# Reshaping a nanobody against a type III secretion protein

The target, a type III secretion protein from Alcaligenaceae, or possibly one domain of it: MSRQNLQTLLQRFGQMVGISGMALDDDGYCQLRLDGKLDISVEFIEDGEQAVFTARCGAFDDHNRARVLQQIADANFYWVGAGGGTLSTNSREGMVYLQFREPTAQMDQARLEKLLQALVMNAERWAGRLADPAPESSPAPAPDTAAPGGMVARWA

The starting binder, a 120-residue nanobody: QVQLQESGGGLVQAGGSLRLSCAASGRTSSSYAMAWFRQTPGKEREFVAAITALDDTLLYADSVKGRLTISRGNAKNTVSLQMNVLKPDDTAVYYCAARRGFDINNFKYWGQGTQVTVSS

Modelled complex:
Amino acid sequence: MSRQNLQTLLQRFGQMVGISGMALDDDGYCQLRLDGKLDISVEFIEDGEQAVFTARCGAFDDHNRARVLQQIADANFYWVGAGGGTLSTNSREGMVYLQFREPTAQMDQARLEKLLQALVMNAERWAGRLADPAPESSPAPAPDTAAPGGMVARWA
Amino acid sequence: QVQLQESGGGLVQAGGSLRLSCAASGRTSSSYAMAWFRQTPGKEREFVAAITALDDTLLYADSVKGRLTISRGNAKNTVSLQMNVLKPDDTAVYYCAARRGFDINNFKYWGQGTQVTVSS
């Protein structure tokens, strides 16, 4: 039931966004690549009947390891800097991943879309942060040019 | 659902070369990470090399960099480990492993292993 619910929701999402054949495979795994560069996955975990949403955010190396590890540890505090998810590394690969975990039994289409949107948005934010690992003496931003209202409402 | 079969192990003199191969049956593709591990008696299984899913990033343990090369076959259902300048410390049972997706620490499918013995 829970696996089939997730499968149905993924198929509907694929139809909505133009990805034909979006589904879980025999391993309970669905792999996606957005804009030719953002790798994400959805995996059904039988134990606990949960979905795990994973995005590959960006690489690090021995030069910036300590700084990156500190940044993701701070972001995980109360999960606020991770968009409610968890930031993790694979030091063997030197890659930062963002993950969300969600029970599937009562998941609906709106919830799936919100999870995927949050995953993509936060993964892109972290990809940008990782691409600029050492803003040593960055000048102050230019004087305020912020657009009123509308952009904040989209992100709130 | 994926079965892995290693081949190419054997006895070789120090400084020599050996090529291990791993054939996968079942559903494998570029979306599978594949790896080689090795184990000597009484020690934990040790990571040797991996090729990541999708982008085929090559990863190596520090102890084998520059001497061992992992590659994926044209049919994508094989992986090879070219082993050059072999040392007695490379003596071990070598295991092929695979997993769909990004995880390169918790492989799901394992081969039976092939013995590599490097003599002085």
């Amino acid at each position: 039931m829970s696996r089939q619910n997730l499968q149905t929701l993924l198929q509907r999402f694929g139809q909505m966004v133009g990805i034909s054949g979006m589904a879980l495979d025999d391993d309970g795994y669905c792999q996606l690549r957005l804009d030719g560069k953002l790798d994400i996955s959805v995996e059904f975990i039988e134990d606990g009947e949960q979905a795990v949403f994973t995005a590959r955010c960006g690489a690090f190396d021995d030069h910036n390891r300590a700084r990156v590890l500190q940044q993701i540890a701070d972001a995980n505090f109360y999960w606020v800097g991770a968009g409610g998810g968890t930031l993790s590394t694979n030091s063997r690969e030197g890659m930062v991943y963002l993950q969300f975990r969600e029970p599937t039994a009562q998941m609906d289409q709106a919830r799936l879309e919100k999870l995927l949107q949050a995953l993509v948005m936060n993964a892109e934010r972290w990809a940008g942060r990782l691409a600029d690992p050492a803003p040593e003496s960055s000048p102050a931003p230019a004087p305020d040019t912020a657009a009123p209202g509308g952009m904040v409402a989209r992100w709130a | 659902q994926v079965q892995l079969q290693e081949s190419g192990g054997g006895l070789v003199q120090a400084g020599g070369s050996l090529r291990l191969s791993c054939a996968a049956s079942g559903r494998t593709s570029s979306s599978y990470a594949m790896a080689w591990f090795r184990q000597t008696p009484g020690k934990e299984r040790e990571f040797v090399a991996a090729i990541t899913a999708l982008d085929d990033t090559l990863l190596y343990a520090d102890s084998v960099k520059g001497r061992l090369t992992i590659s994926r076959g044209n049919a994508k259902n094989t992986v090879s480990l070219q082993m050059n300048v072999l040392k007695p410390d490379d003596t071990a049972v070598y295991y092929c492993a695979a997993r769909r997706g990004f995880d390169i620490n918790n492989f799901k499918y394992w081969g039976q292993g092939t013995q590599v013995t490097v003599s002085s």

The target site spans strand residues Y29, Q31, R33, D39, I40, S41, E43, T54, R56, N90 and Y97, and loop residues D25, D26, D27, R92 and E93. At the start, the binder's R27, R100 and K108 pair with the acidic D25–D27 loop, while its F102 rests on the strands. Numbering runs sequentially along each chain and follows no antibody scheme.

All structures and outcomes here come from computation, and no affinity has been measured. Each mutant is built on, and compared with, the best design so far, called the incumbent.

Mutant 1. S31→R in CDR1, with L54→I and L58→P in CDR2, is predicted to improve binding. Binder positions 31 and 58 make no steady target contact before or after. The binder's I54 keeps the leucine's packing on target D39 but lets go of Q31. In CDR3, R100 shifts its packing from target D25 to D27, and F102 adds target S41. The loops may settle better, though no single replacement can take the credit. All three are carried forward.

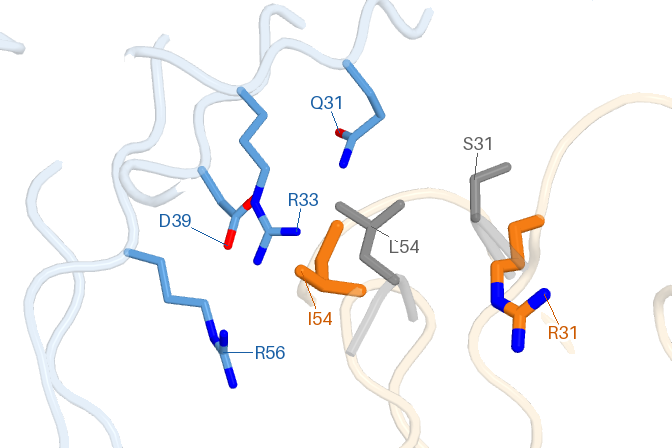
L54→I and S31→R near target Q31, R33, D39 and R56, with old side chains gray, new ones orange and target residues blue. Dashes in these pictures mark polar contacts in a single prediction; some don't hold up in repeat predictions, and the text doesn't count them.

Mutant 2. With R99→F, N105→D and Y109→M, all in CDR3, computed binding goes down sharply, and no reliable pose emerges. In the incumbent, R99 forms a salt bridge with target E43 and a hydrogen bond with Y29, Y109 hydrogen-bonds to target D27, and N105 only grazes target N90. Phenylalanine and methionine cannot reproduce those polar bonds, a plausible cause of the drop. The incumbent stays.

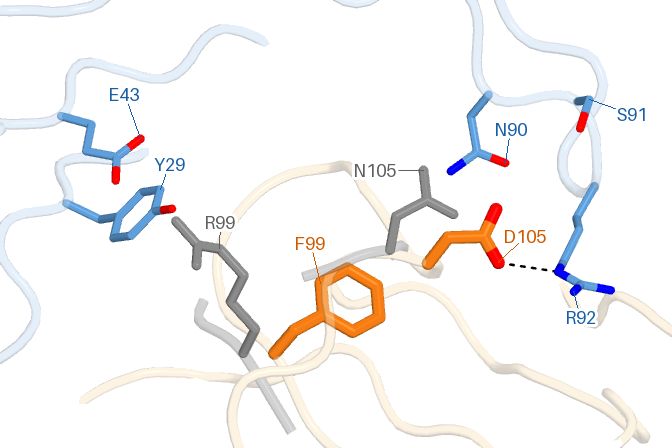
N105→D and R99→F, with target Y29, E43, N90 and R92.

Mutant 3. Y32→T in CDR1 and F102→S in CDR3 are predicted to impair binding severely, again leaving the complex without a trustworthy pose. The binder's Y32 donates a hydrogen bond to target D27, and its F102 covers target D39, I40, S41, T54, R56 and Y97. Threonine probably cannot reach as far as tyrosine, and serine would leave most of that strand surface bare. Neither is kept.

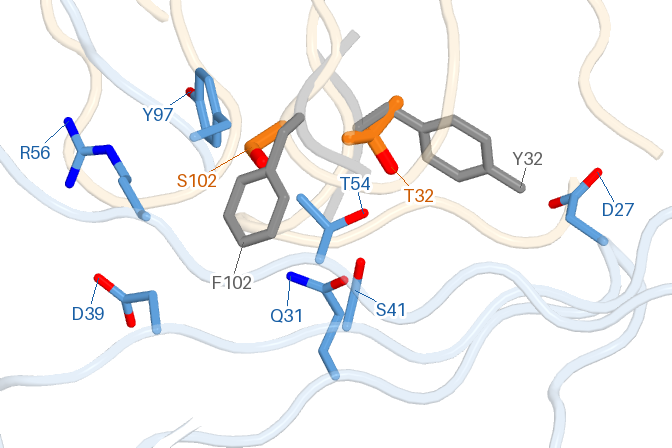
F102→S and Y32→T laid onto the incumbent's pose, with target D27, D39, S41, T54, R56 and Y97.

Mutant 4. Computed binding goes up with L59→V in CDR2 and N105→D in CDR3. Where the leucine packs on target E93, V59 meets both R92 and E93. Where the asparagine hardly reaches the target, D105 hydrogen-bonds to N90 and forms a salt bridge with R92. Binder R27 also gains packing on target D26. A carboxylate beside an arginine is an appealing explanation, although the valine may contribute too. Both enter the incumbent, which suggests that mutant 2 suffered from its other replacements.

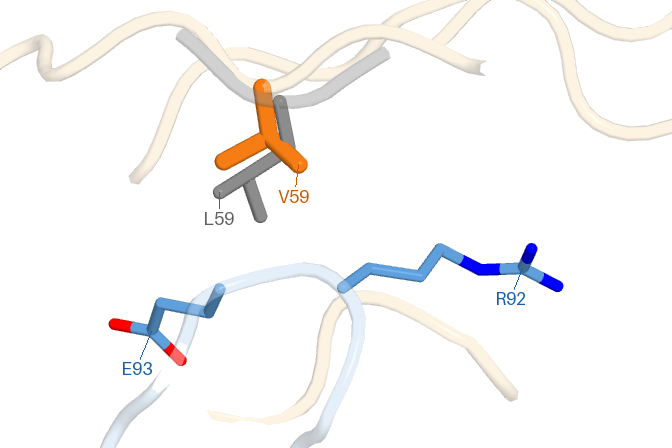
L59→V beside target R92 and E93.

Mutant 5. I54→P and V59→S in CDR2, with D105→S in CDR3, send computed binding down. P54 holds target D39 but loses the isoleucine's contact with Q31. S59 gives up target E93 and hydrogen-bonds to the backbone of R92, while binder I104 gains contacts with that same arginine. S105, however, only brushes target N90 and R92. The new bonds apparently fail to repay the lost charge pair and packing, and the mutant is set aside.

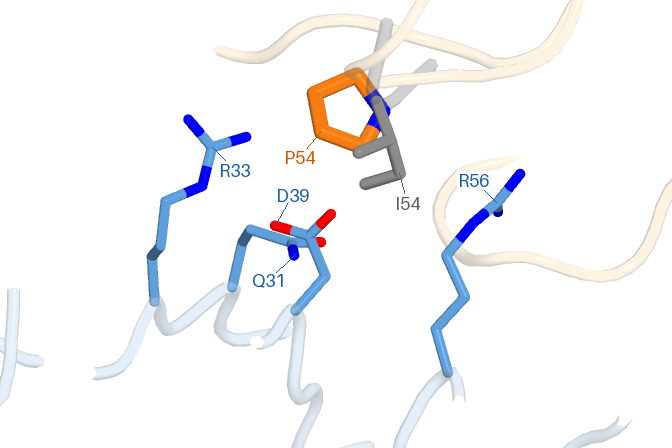
I54→P, with target Q31, R33, D39 and R56.

Mutant 6. For D55→G in CDR2, with R99→G and I104→L in CDR3, computed binding goes far down. The glycines remove the salt bridges from binder D55 to target R56 and from binder R99 to target E43. L104 still packs on target N90 and adds a backbone hydrogen bond to R92. The pose shifts: binder R100 abandons target D25 for E43, and binder D105 loses its bond to target N90. The deleted charges may help hold the nanobody in register, and glycines may also loosen the loops. Nothing is retained.

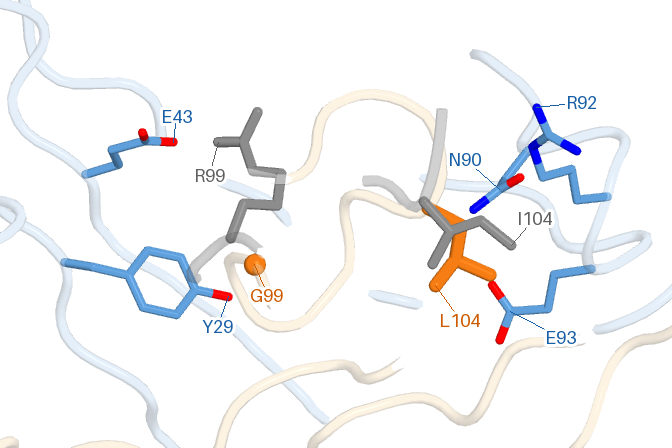
I104→L and R99→G, with target Y29, E43, N90, R92 and E93.

Mutant 7. Y32→F in CDR1, together with F102→M and D105→L in CDR3, is predicted to impair binding. Lacking the hydroxyl, F32 loses target D27. M102 keeps target D39, I40, S41 and Y97 but misses T54 and R56. L105 trades the aspartate's side-chain bonds for packing on target N90 and R92 and a backbone hydrogen bond. Binder R100 and I104 pick up contacts, yet the more hydrophobic set seems a poorer match for this polar site. The incumbent stands.

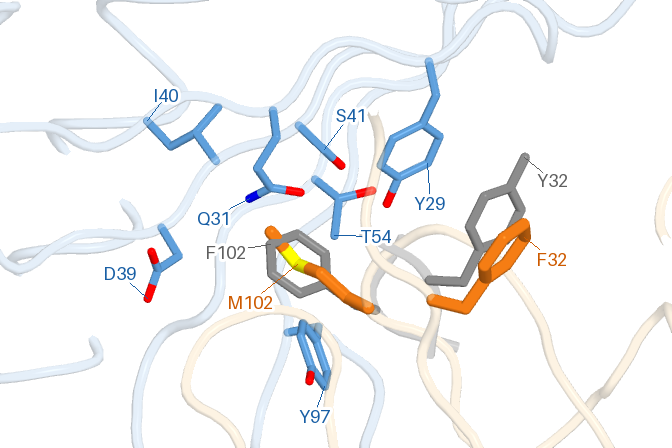
F102→M and Y32→F, with target Y29, D39, I40, S41, T54 and Y97.

Mutant 8. G101→T alone, in CDR3, drives computed binding steeply down, and the model cannot place the nanobody with confidence. The glycine makes only faint contact with target Y29, but it lies between the binder's well-engaged R100 and F102. A branched side chain may not fit there, or the loop may need backbone angles that glycine adopts most easily. The glycine remains.

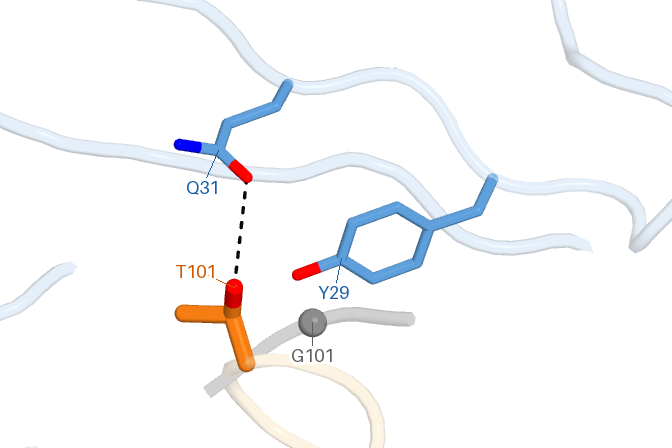
G101→T next to target Y29 and Q31.

Mutant 9. A33→N in CDR1 is predicted to improve binding. Neither residue touches the target steadily, so direct contacts do not explain the result. Elsewhere, binder I54 gains packing on target R56, and binder R99 gains a hydrogen bond to target Y29. The asparagine may act indirectly by adjusting the neighboring loops. It joins the incumbent.

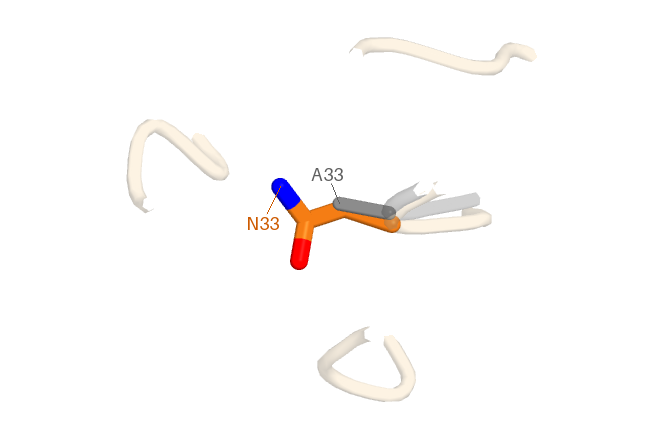
A33→N, with no target residue close enough to be drawn.

Mutant 10. Computed binding goes down when CDR2 takes I54→F. The isoleucine packs on target Q31, D39 and R56, whereas the phenylalanine merely skims Q31, R33 and D39. A bigger side chain thus makes less contact, perhaps because a rigid ring cannot nestle where a compact aliphatic group does. I54 is retained.

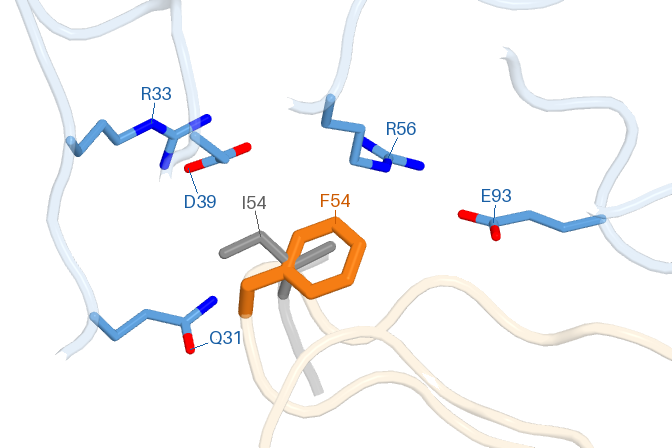
I54→F, with target Q31, R33, D39 and R56.

Mutant 11. S30→N in CDR1, T52→L in CDR2 and R100→Q in CDR3 are together predicted to impair binding. N30 preserves the serine's hydrogen bond to target D25, and L52 packs on target E93, which the threonine scarcely touches. Q100 still lies against target D27 and Y29, but its link to D25 is a neutral hydrogen bond in place of a salt bridge. Losing positive charge beside an acidic loop is a likely, though unisolated, cause. All three are dropped.

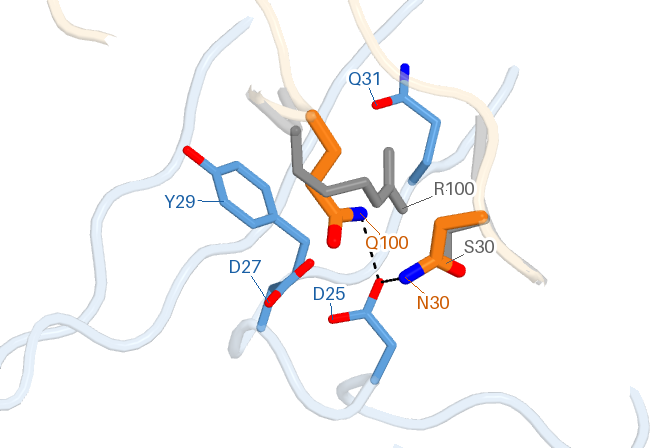
R100→Q and S30→N, with target D25, D27, Y29 and Q31.

Mutant 12. K108→R in CDR3 leaves computed binding about the same. Both side chains are long and positive, and both form a salt bridge with target D27. The incumbent keeps its lysine.

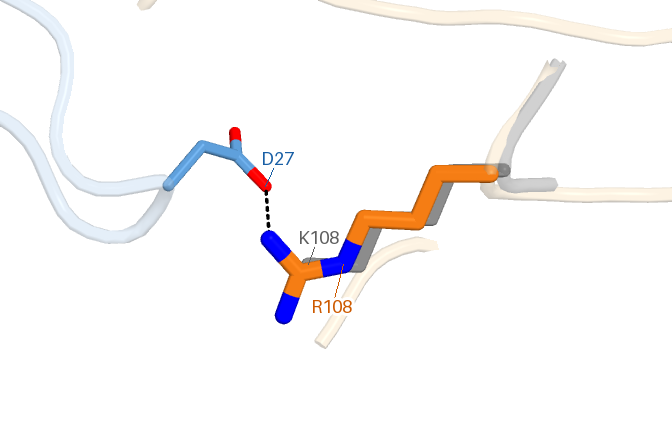
K108→R beside target D27.

Mutant 13. With D55→E in CDR2, computed binding is essentially unchanged. Glutamate maintains the aspartate's salt bridge with target R56, so the pair seems to tolerate an extra methylene group. D55 stays.

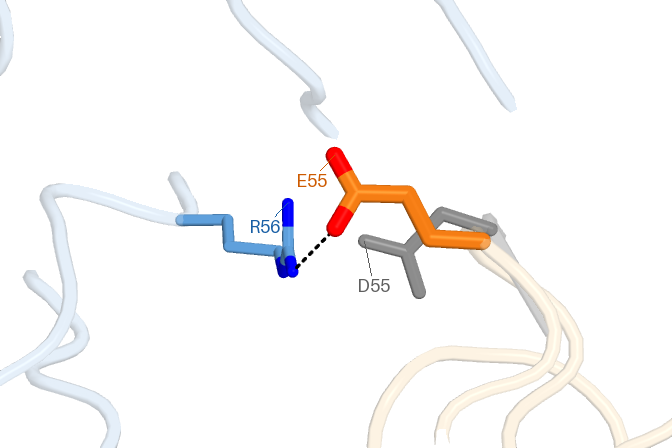
D55→E beside target R56.

Mutant 14. F102→N in CDR3 is predicted to impair binding. Asparagine hydrogen-bonds to target S41 and still packs on Y97, but surrenders the ring's contacts with Q31, D39, I40, T54 and R56. Binder R99 also loses its bond to target Y29. This replacement isolates position 102, and suggests that a polar bond is a poor substitute for broad coverage. The phenylalanine is kept.

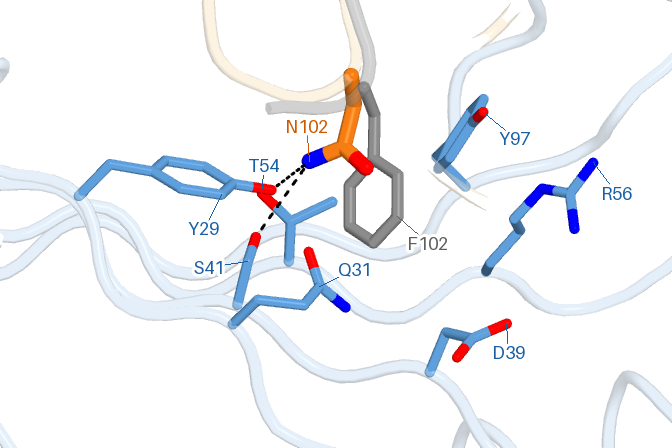
F102→N, with target Q31, D39, S41, T54, R56 and Y97.

Mutant 15. After K108→N in CDR3, computed binding holds roughly level. The salt bridge with target D27 disappears and N108 finds no steady partner, while binder R100 gains a backbone hydrogen bond to target Y29. The bridge appears dispensable, possibly because other binder residues already engage D27. The incumbent is unchanged.

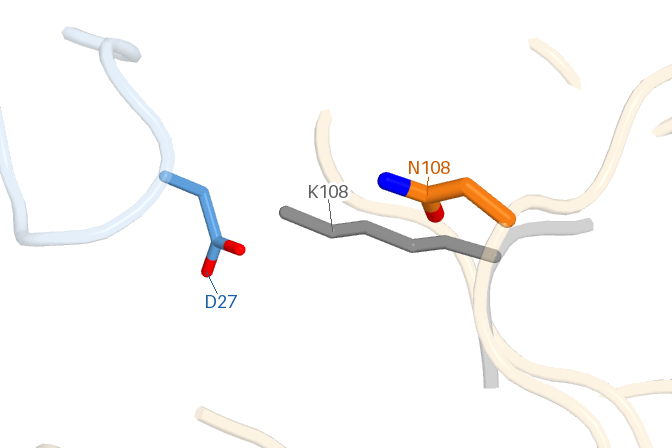
K108→N beside target D27.

The best design overall is mutant 9, which carries S31→R, A33→N, L54→I, L58→P, L59→V and N105→D. Its predicted binding is far better than that of the starting nanobody, and its modelled interface is moderately confident.

Its sequence: QVQLQESGGGLVQAGGSLRLSCAASGRTSSRYNMAWFRQTPGKEREFVAAITAIDDTPVYADSVKGRLTISRGNAKNTVSLQMNVLKPDDTAVYYCAARRGFDIDNFKYWGQGTQVTVSS

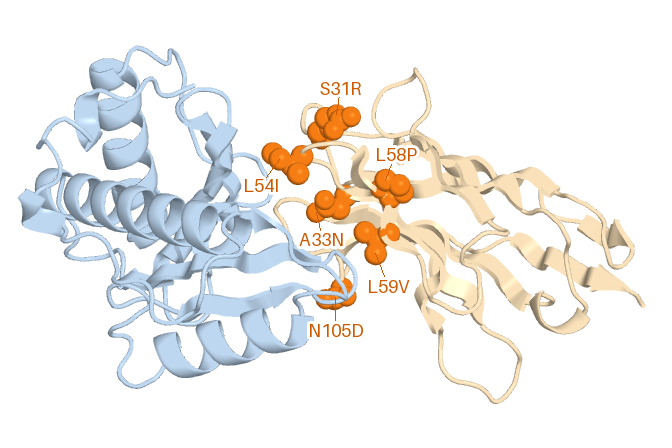
The final complex, with the target pale blue, the binder pale orange and the side chains that differ from the start as orange spheres.

Against this target, the predictions favor a broad aromatic side chain at binder position 102 to cover the strands, glycine at 101, and a compact aliphatic residue at 54. Single replacements support these choices, as well as asparagine at 33, away from direct contact.

Around that center, the predictions favor complementary charges and hydrogen bonds, though this evidence comes mostly from combined replacements. The target's D25–D27 loop is met by binder R27, R100, Y32 and Y109, and target Y29 and E43 lie within reach of binder R99. Target R56 takes either acid at binder position 55, while the target's N90–E93 stretch suits binder D105 and V59. Binder position 108 tolerates lysine, arginine or asparagine.

The changes to avoid, by these predictions, are a small polar residue at binder position 102, threonine at 101, phenylalanine at 54, and combinations that strip charge from 55, 99, 100 or 105, or the tyrosine hydroxyl from 32 or 109.